# Reading the interface between a nanobody and a DUF4332 protein

Our target is a bacterial DUF4332 domain-containing protein, or possibly one domain of it. The site we are looking at combines a mostly polar loop, several arginines on nearby helices, and a helical patch rich in leucine.

Here is the target: MSGGDQGHPREWNDLPQSFRQERIDLEKAGIRCWEALRDLDDLQLSRLVRGGRSSPRNLNRLRGIATLVCELDLAPQDAALLMHAGIASRRALADCTPEQLVRQTGRLQRSLGIARPGSVDLPMAKAWIQQARQLRN

And here is the starting binder, a nanobody of 114 residues: DVQLQESGGGLVQAGGSLRLSCAASGSIRGFNEIGWWRQAPGKEREFVARIDDDGDTELADSVKGRFTISIDSAENTLALQMNRLKPEDTAVYYCFADLIVDYWGQGTQVTVSS

Structure prediction before any mutation:
């Protein structure tokens, strides 16, 4: 997953292998961009689960990532980091302090064995939080 | 980066068994999914088995009843027990894990002779 141009609709290039069945089922259903994934409703989600090999848990994770990508104009890997660190919405991000965000994302990255636990640094955290707060209006 | 290191591959006669292990540099339970894929010569990499973060397991239809996937929490390792091996199981076996991006081991060769 690479950061790309910020135009819409924004297509994904790649998804982690844990989402391979979801990618197949989504693409067969004509869902190929982050905006369409964000807008996946519960009826469509249920149909993908019953009619394919997608799991409801993974589809919900993808929808959460897509929401952050679209609302905050984040690279997909940054949205995934936030979501898995427990920051799954613009409001949740806006309510963080920069120090909390650095600690929370760093804790996740250290538990995964990533050698650089400070990959979300204080300036980056401040920028993301400011962006989230600005969009609340 | 996450480090994944496979071991336990080798040459075995059809009907035999092998046990693969994958050691991880971080907590093996911290991933959305951890598991095994394999790639035979001239073929696409294919799914073998996984454990997700709820502890639910899935095996490919071609290996059900023969392979078992497990985590040894004390050793922080993922294992694949492979029984009743067939020549069709010959492949490079890759440990994989993901959460944010895919992490892959370097692979270990399994060769099943007739």
């Amino acid at each position: 997953m690479s950061g790309g141009d910020q135009g819409h609709p924004r297509e994904w290039n790649d998804l982690p292998q844990s989402f391979r069945q979801e990618r197949i089922d989504l693409e067969k259903a004509g869902i190929r961009c982050w905006e369409a994934l964000r807008d996946l409703d519960d009826l469509q989600l249920s149909r993908l689960v019953r009619g394919g090999r997608s799991s409801p848990r993974n589809l919900n994770r993808l929808r959460g990532i897509a929401t952050l990508v679209c609302e905050l104009d984040l690279a997909p890997q940054d949205a995934a980091l936030l979501m898995h660190a427990g920051i799954a919405s613009r409001r949740a991000l806006a309510d963080c302090t920069p120090e909390q965000l650095v600690r929370q994302t760093g804790r996740l990255q250290r538990s995964l064995g990533i050698a650089r636990p400070g990959s979300v640094d204080l300036p980056m955290a401040k920028a993301w939080i400011q962006q989230a707060r600005q969009l609340r209006n | 980066d996450v480090q994944l290191q496979e071991s336990g591959g080798g040459l075995v006669q059809a009907g035999g068994s092998l046990r693969l292990s994958c050691a991880a540099s971080g907590s093996i339970r911290g991933f959305n999914e951890i598991g095994w894929w394999r790639q035979a010569p001239g073929k696409e990499r294919e799914f073998v088995a996984r454990i997700d973060d709820d502890g639910d397991t899935e095996l490919a239809d071609s290996v059900k009843g023969r392979f078992t996937i497990s985590i040894d929490s004390a050793e922080n390792t993922l294992a694949l027990q492979m029984n009743r091996l067939k020549p069709e199981d010959t492949a490079v076996y890759y440990c994989f894990a993901d959460l944010i991006v895919d992490y892959w081991g370097q692979g270990t060769q399994v060769t099943v002779s007739s």

Every structure and binding outcome here comes from computation, with nothing measured at the bench. Numbering runs sequentially along each chain and follows no antibody scheme. Each variant is built on the best design so far, which we call the working design, and compared with it.

## CDR1 and CDR2 against the target's helices

We begin with S27G. The binder's Ser27, in CDR1, makes a backbone-to-backbone hydrogen bond with target Ser111. This mutation is predicted to destabilize the complex, so serine stays. The variant cannot be placed reliably on the target, which leaves us no new contacts to inspect. Glycine may make the loop too flexible to hold its backbone in position.

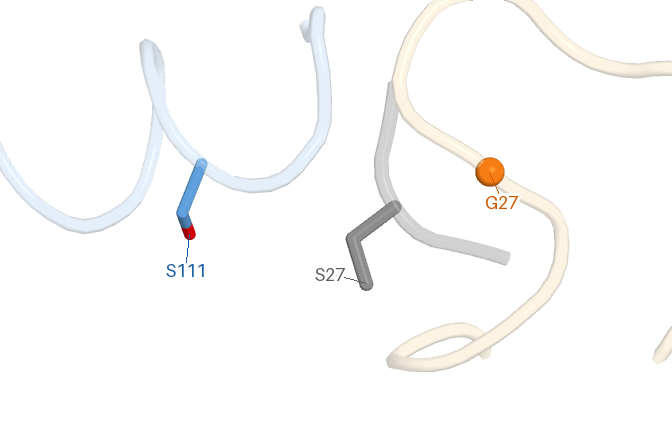
S27G is shown beside target Ser111, with the old side chain in gray, the new in orange and the target in blue. Dashes in these pictures mark polar contacts in a single prediction; only those that persist from model to model count as bonds in the text.

Now consider D54N in CDR2, where the binder's Asp54 forms a salt bridge with target Arg57. Predicted affinity is essentially unchanged, and the working design stands. Asn54 only grazes Arg57, while the binder's Arg50 gains a hydrogen bond to the backbone of target Ser18. Either the salt bridge is worth little or the new bond offsets its loss.

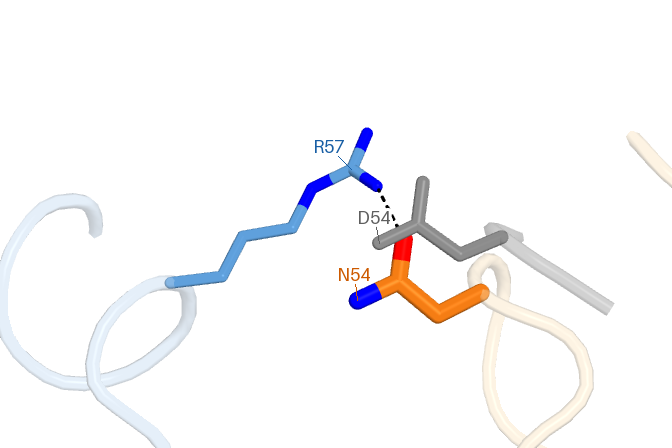
D54N is shown with target Arg57.

G26I puts a branched side chain on the binder's Gly26, which lightly brushes target Ser111, Leu112 and Gly113. The variant comes out behind in the prediction and is dropped. No trustworthy bound arrangement emerges, so we can only suppose that isoleucine crowds this edge or disfavors a backbone shape that glycine allows.

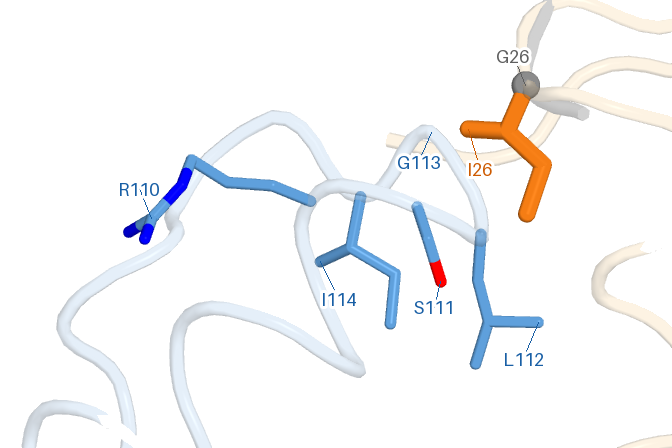
G26I is laid onto the earlier design's pose, beside target residues Arg110 through Ile114.

Next come R50S and D54E together. The binder's Arg50 sits close to target Arg20, another positive charge, and its Asp54 pairs with target Arg57. The modelled interface improves, and both mutations enter the working design. Ser50 now hydrogen-bonds to Arg20, while the longer Glu54 keeps the salt bridge and also rests against Arg57. Relief of charge repulsion and added packing are both plausible causes, and this variant cannot separate them.

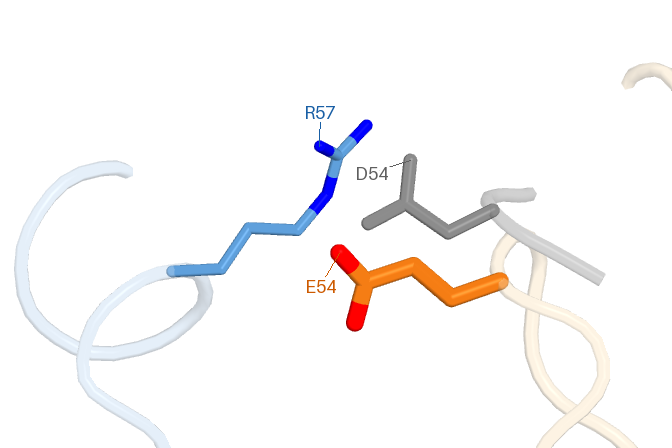
D54E is shown with target Arg57.

## CDR1 and CDR3 around target Ser18 and His84

N32Q lengthens a CDR1 amide by one carbon. The binder's Asn32 lies against target Ser18 and hydrogen-bonds to it and to target Arg61. Predicted affinity rises, and we carry Gln32 forward. It hydrogen-bonds to target Ser18, Asn58 and His84 and packs against Ser18, Phe19 and Arg61. The extra reach apparently lets one side chain connect the target's loop with its neighboring helices.

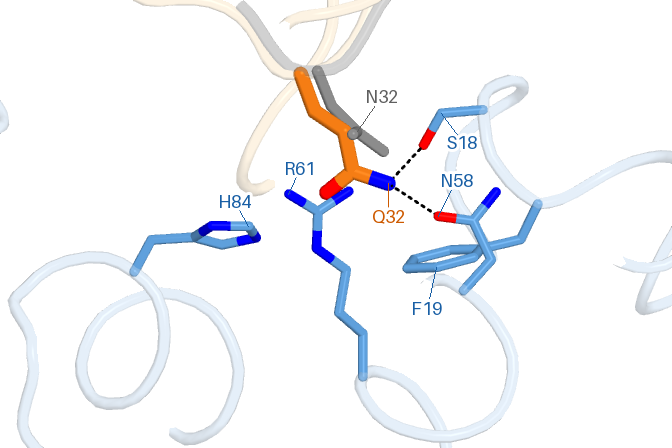
N32Q is shown among target Ser18, Phe19, Asn58, Arg61 and His84.

In CDR3, I100M replaces an isoleucine that touches target Gln77, Ala80 and Leu81. The prediction is about level, so Ile100 remains. Methionine reaches target Pro16, Phe19, Trp34, Ile65 and Pro76 as well as Gln77 and Ala80, and the binder's Asp1 gains a hydrogen bond to the backbone of target Ala115. But binder Gln32 loses target Asn58, and binder Leu99 loses target Leu108 and Leu112. The gains and losses seem to cancel.

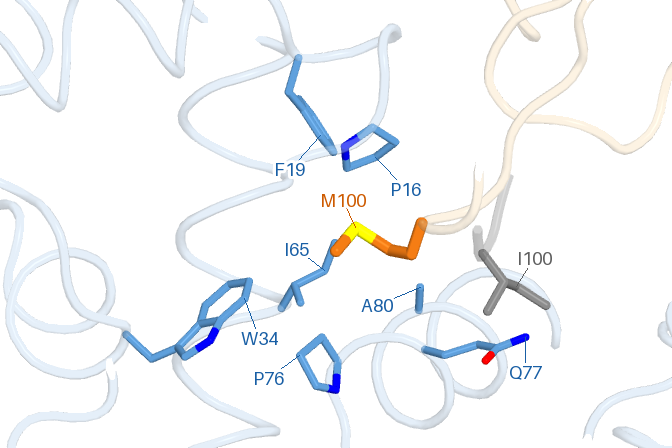
I100M is shown with target Pro16, Phe19, Trp34, Ile65, Pro76, Gln77 and Ala80.

What about Q32D? It puts an acid in place of the binder's Gln32, whose target partners include Ser18, Asn58, His84 and the positive Arg61. The mutation is expected to reduce affinity sharply, and we keep glutamine. Asp32 does form a salt bridge with Arg61, and it hydrogen-bonds to and touches His84, but the contacts with target Ser18, Phe19 and Asn58 disappear. A charge pair seems a poor substitute for that network.

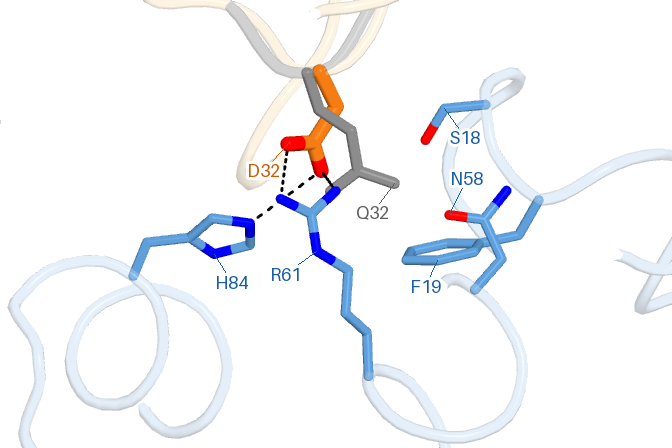
Q32D is shown among target Ser18, Phe19, Asn58, Arg61 and His84.

Next door is E33H. The binder's Glu33 forms a salt bridge with target Arg20, leans on target Ser18 and hydrogen-bonds to that serine's backbone. The modelled interface deteriorates badly, so Glu33 stays. His33 still touches and hydrogen-bonds to Ser18, but the bridge is gone, as is binder Gln32's bond to Ser18. New links from binder Asp52 to target Arg57 and from binder Asp98 to target Gln17 do not compensate. Losing the acid beside Arg20 is probably part of the cost, and the ring's bulk may add to it.

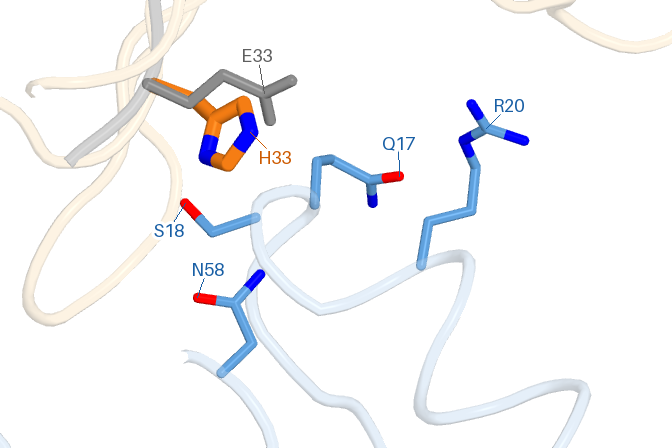
E33H is shown with target Gln17, Ser18, Arg20 and Asn58.

Now we pair Q32N with I34V. The binder's Gln32 spans target Ser18, Phe19, Asn58, Arg61 and His84, while its Ile34 has no consistent target contact. The pair comes out behind in the prediction, and neither is kept. Asn32 retreats to Ser18 and Arg61, and Val34 finds no steady partner either. Given what we saw with N32Q, the shorter amide could explain the result, leaving valine's own effect unknown.

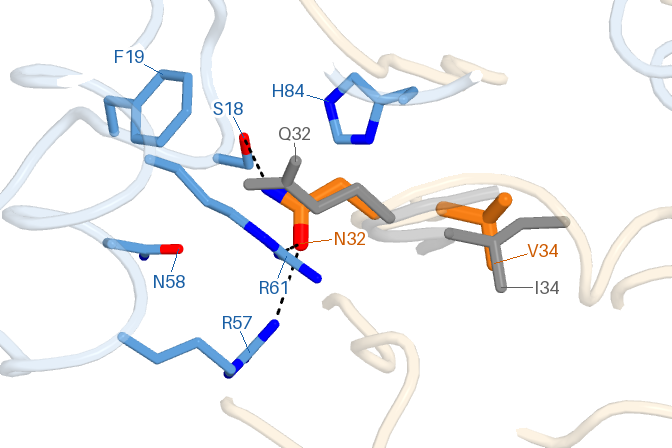
Q32N and I34V are shown with target Ser18, Phe19, Arg57, Asn58, Arg61 and His84.

L99D changes a CDR3 leucine that nestles against target His84, Leu108 and Leu112. Predicted affinity falls steeply, and leucine is retained. Asp99 still touches His84 and Leu112 and makes a backbone hydrogen bond to His84, but it loses Leu108. The likely penalty is stripping water from a charged group to set it against a greasy surface.

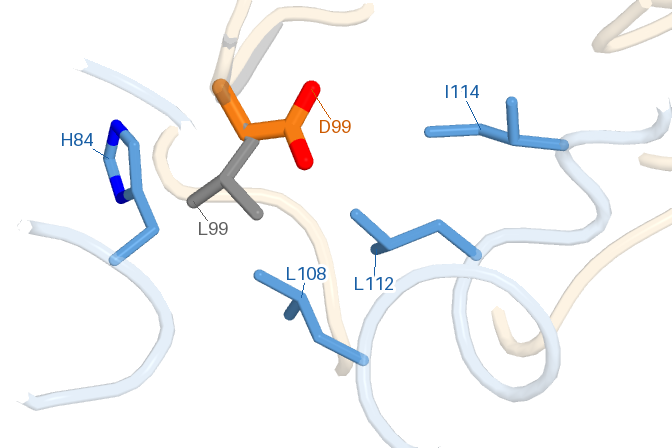
L99D is shown with target His84, Leu108, Leu112 and Ile114.

## The rim and center of the site

With S27H we revisit the binder serine whose backbone bonds to that of target Ser111. Predicted affinity holds steady, and the working design keeps Ser27. Histidine makes the same backbone bond. Taken with the glycine result, this suggests that loop shape matters more here than the particular side chain.

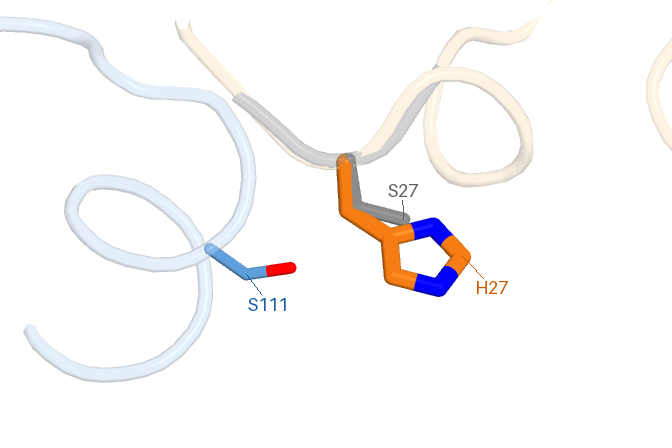
S27H is shown beside target Ser111.

Q32F puts an aromatic ring where the binder's Gln32 hydrogen-bonds to target Ser18, Asn58 and His84. It is predicted to destabilize the complex and is set aside. Phe32 lies against target Phe19, Arg61 and His84, but its ring cannot make those bonds. Binder Asp1, Gly30 and Asp52 gain polar contacts, while CDR3 loses its packing against target Leu81, Leu108 and Leu112. Both the missing bonds and the disturbed packing may contribute.

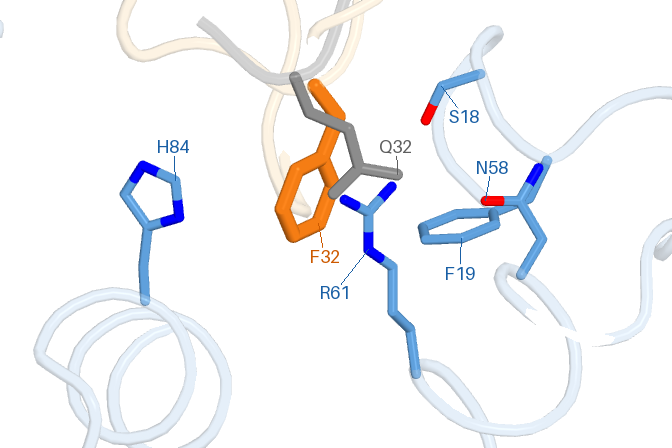
Q32F is shown among target Ser18, Phe19, Asn58, Arg61 and His84.

In CDR2, E54S replaces the glutamate that lies along target Arg57 and pairs with its charge. The variant comes out even in the prediction, so Glu54 stays. Ser54 hydrogen-bonds to Arg57 instead. As with D54N, the charge appears dispensable, which hints that R50S mattered more in the earlier pair, although we never see it alone.

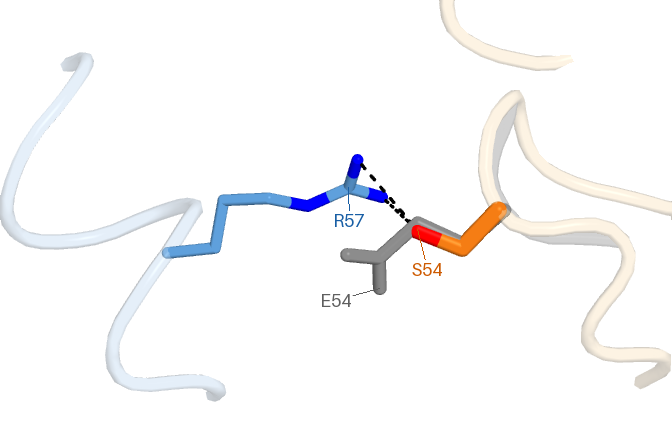
E54S is shown with target Arg57.

## Target Pro16 to Arg20 and the neighboring helix

E33S shortens and neutralizes the binder's Glu33, the partner of target Ser18 and Arg20. This is expected to reduce affinity, and we leave it out. Ser33 still touches Ser18, but the salt bridge and the bond to the target backbone vanish, along with binder Gln32's bond to Ser18. Binder Glu58 picks up target Gln21, and binder Asp98 touches target Gln17, apparently without making up the difference.

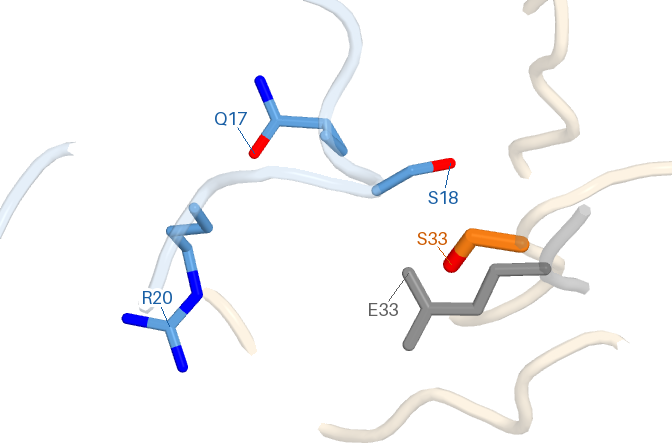
E33S is shown with target Gln17, Ser18 and Arg20.

I100A trims the CDR3 isoleucine that rests on target Gln77, Ala80 and Leu81. The modelled interface is neither better nor worse, and Ile100 remains. Alanine touches only Ala80. The contacts do not explain why this costs so little, but with methionine also neutral, the position looks tolerant.

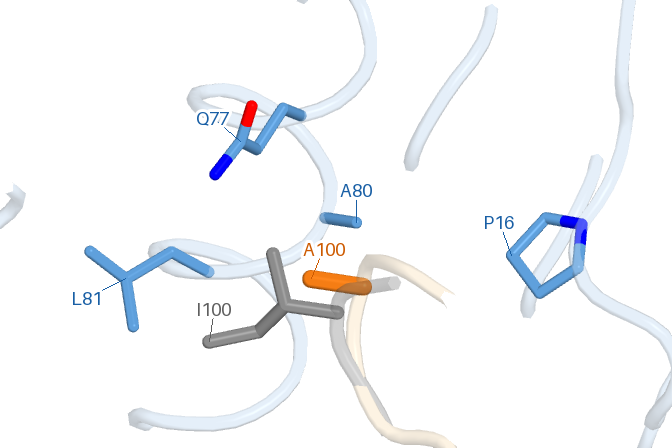
I100A is shown with target Pro16, Gln77, Ala80 and Leu81.

E33D keeps the charge of the binder's Glu33 but removes one carbon from the side chain that meets target Ser18 and Arg20. Predicted affinity falls, so glutamate stays. Asp33 retains the salt bridge and the packing on Ser18, and binder Glu58 gains a hydrogen bond to target Gln21, but the bond to Ser18's backbone is lost. We can infer that length matters here as well as charge.

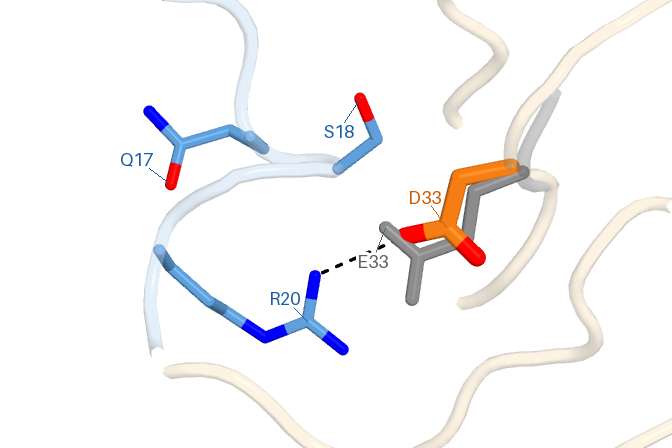
E33D is shown with target Gln17, Ser18 and Arg20.

D98S changes a CDR3 aspartate that touches target Pro16 and Ser18 and hydrogen-bonds to both the backbone and side chain of Ser18. The mutation is predicted to stabilize the complex greatly, and it joins the working design. Ser98 preserves those interactions with Ser18 but leaves Pro16. Binder Gln32 also loses its bond to target His84, and binder Leu99 its contact with target Leu112, so contacts alone do not explain the gain. Perhaps serine supplies the same hydrogen bonds without the cost of burying a charge.

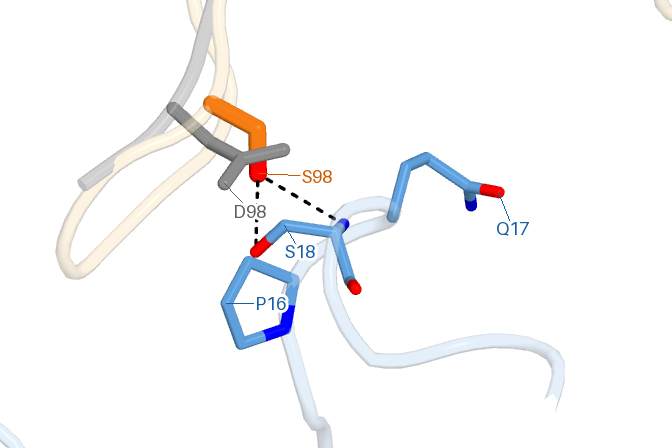
D98S is shown with target Pro16, Gln17 and Ser18.

## The whole interface

The best design overall carries N32Q, R50S, D54E and D98S. It comes out far ahead of the starting nanobody in the prediction, and its interface is modelled with confidence.

Here is its sequence: DVQLQESGGGLVQAGGSLRLSCAASGSIRGFQEIGWWRQAPGKEREFVASIDDEGDTELADSVKGRFTISIDSAENTLALQMNRLKPEDTAVYYCFASLIVDYWGQGTQVTVSS

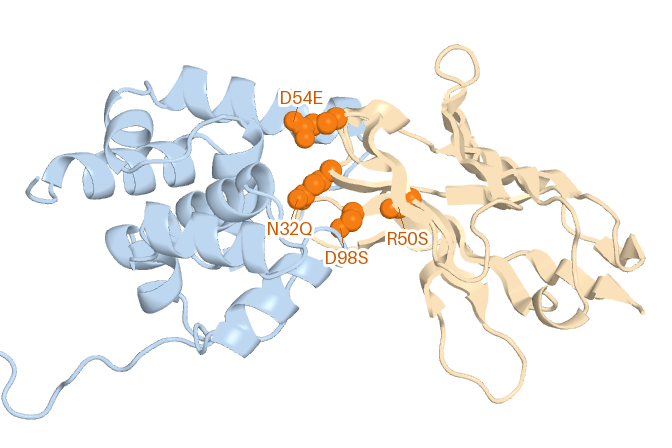
The final complex is shown with the target in pale blue, the binder in pale orange and the side chains that differ from the start as orange spheres.

So what does this target want? The predictions favor a closely fitted polar center around target Ser18. On the binder, that means glutamine at 32 for reach and hydrogen bonding, glutamate at 33 to pair with target Arg20, and a small, neutral serine at 98. Beside these, they favor a hydrophobic leucine at binder position 99, against target His84 and Leu108.

In CDR2, the predictions favor serine at 50 together with glutamate at 54, although 54 tolerates neutral polar residues. Binder position 100 accepts nonpolar side chains of different sizes, and 27 accepts histidine. The predictions argue against glycine at 27, isoleucine at 26, shorter or aromatic side chains at 32 and 33, and probably a positive charge at 50. Although the site is rich in arginine, they also disfavor aspartate at 32, 98 and 99, so an acid seems to pay only where both its partner and its reach suit the position.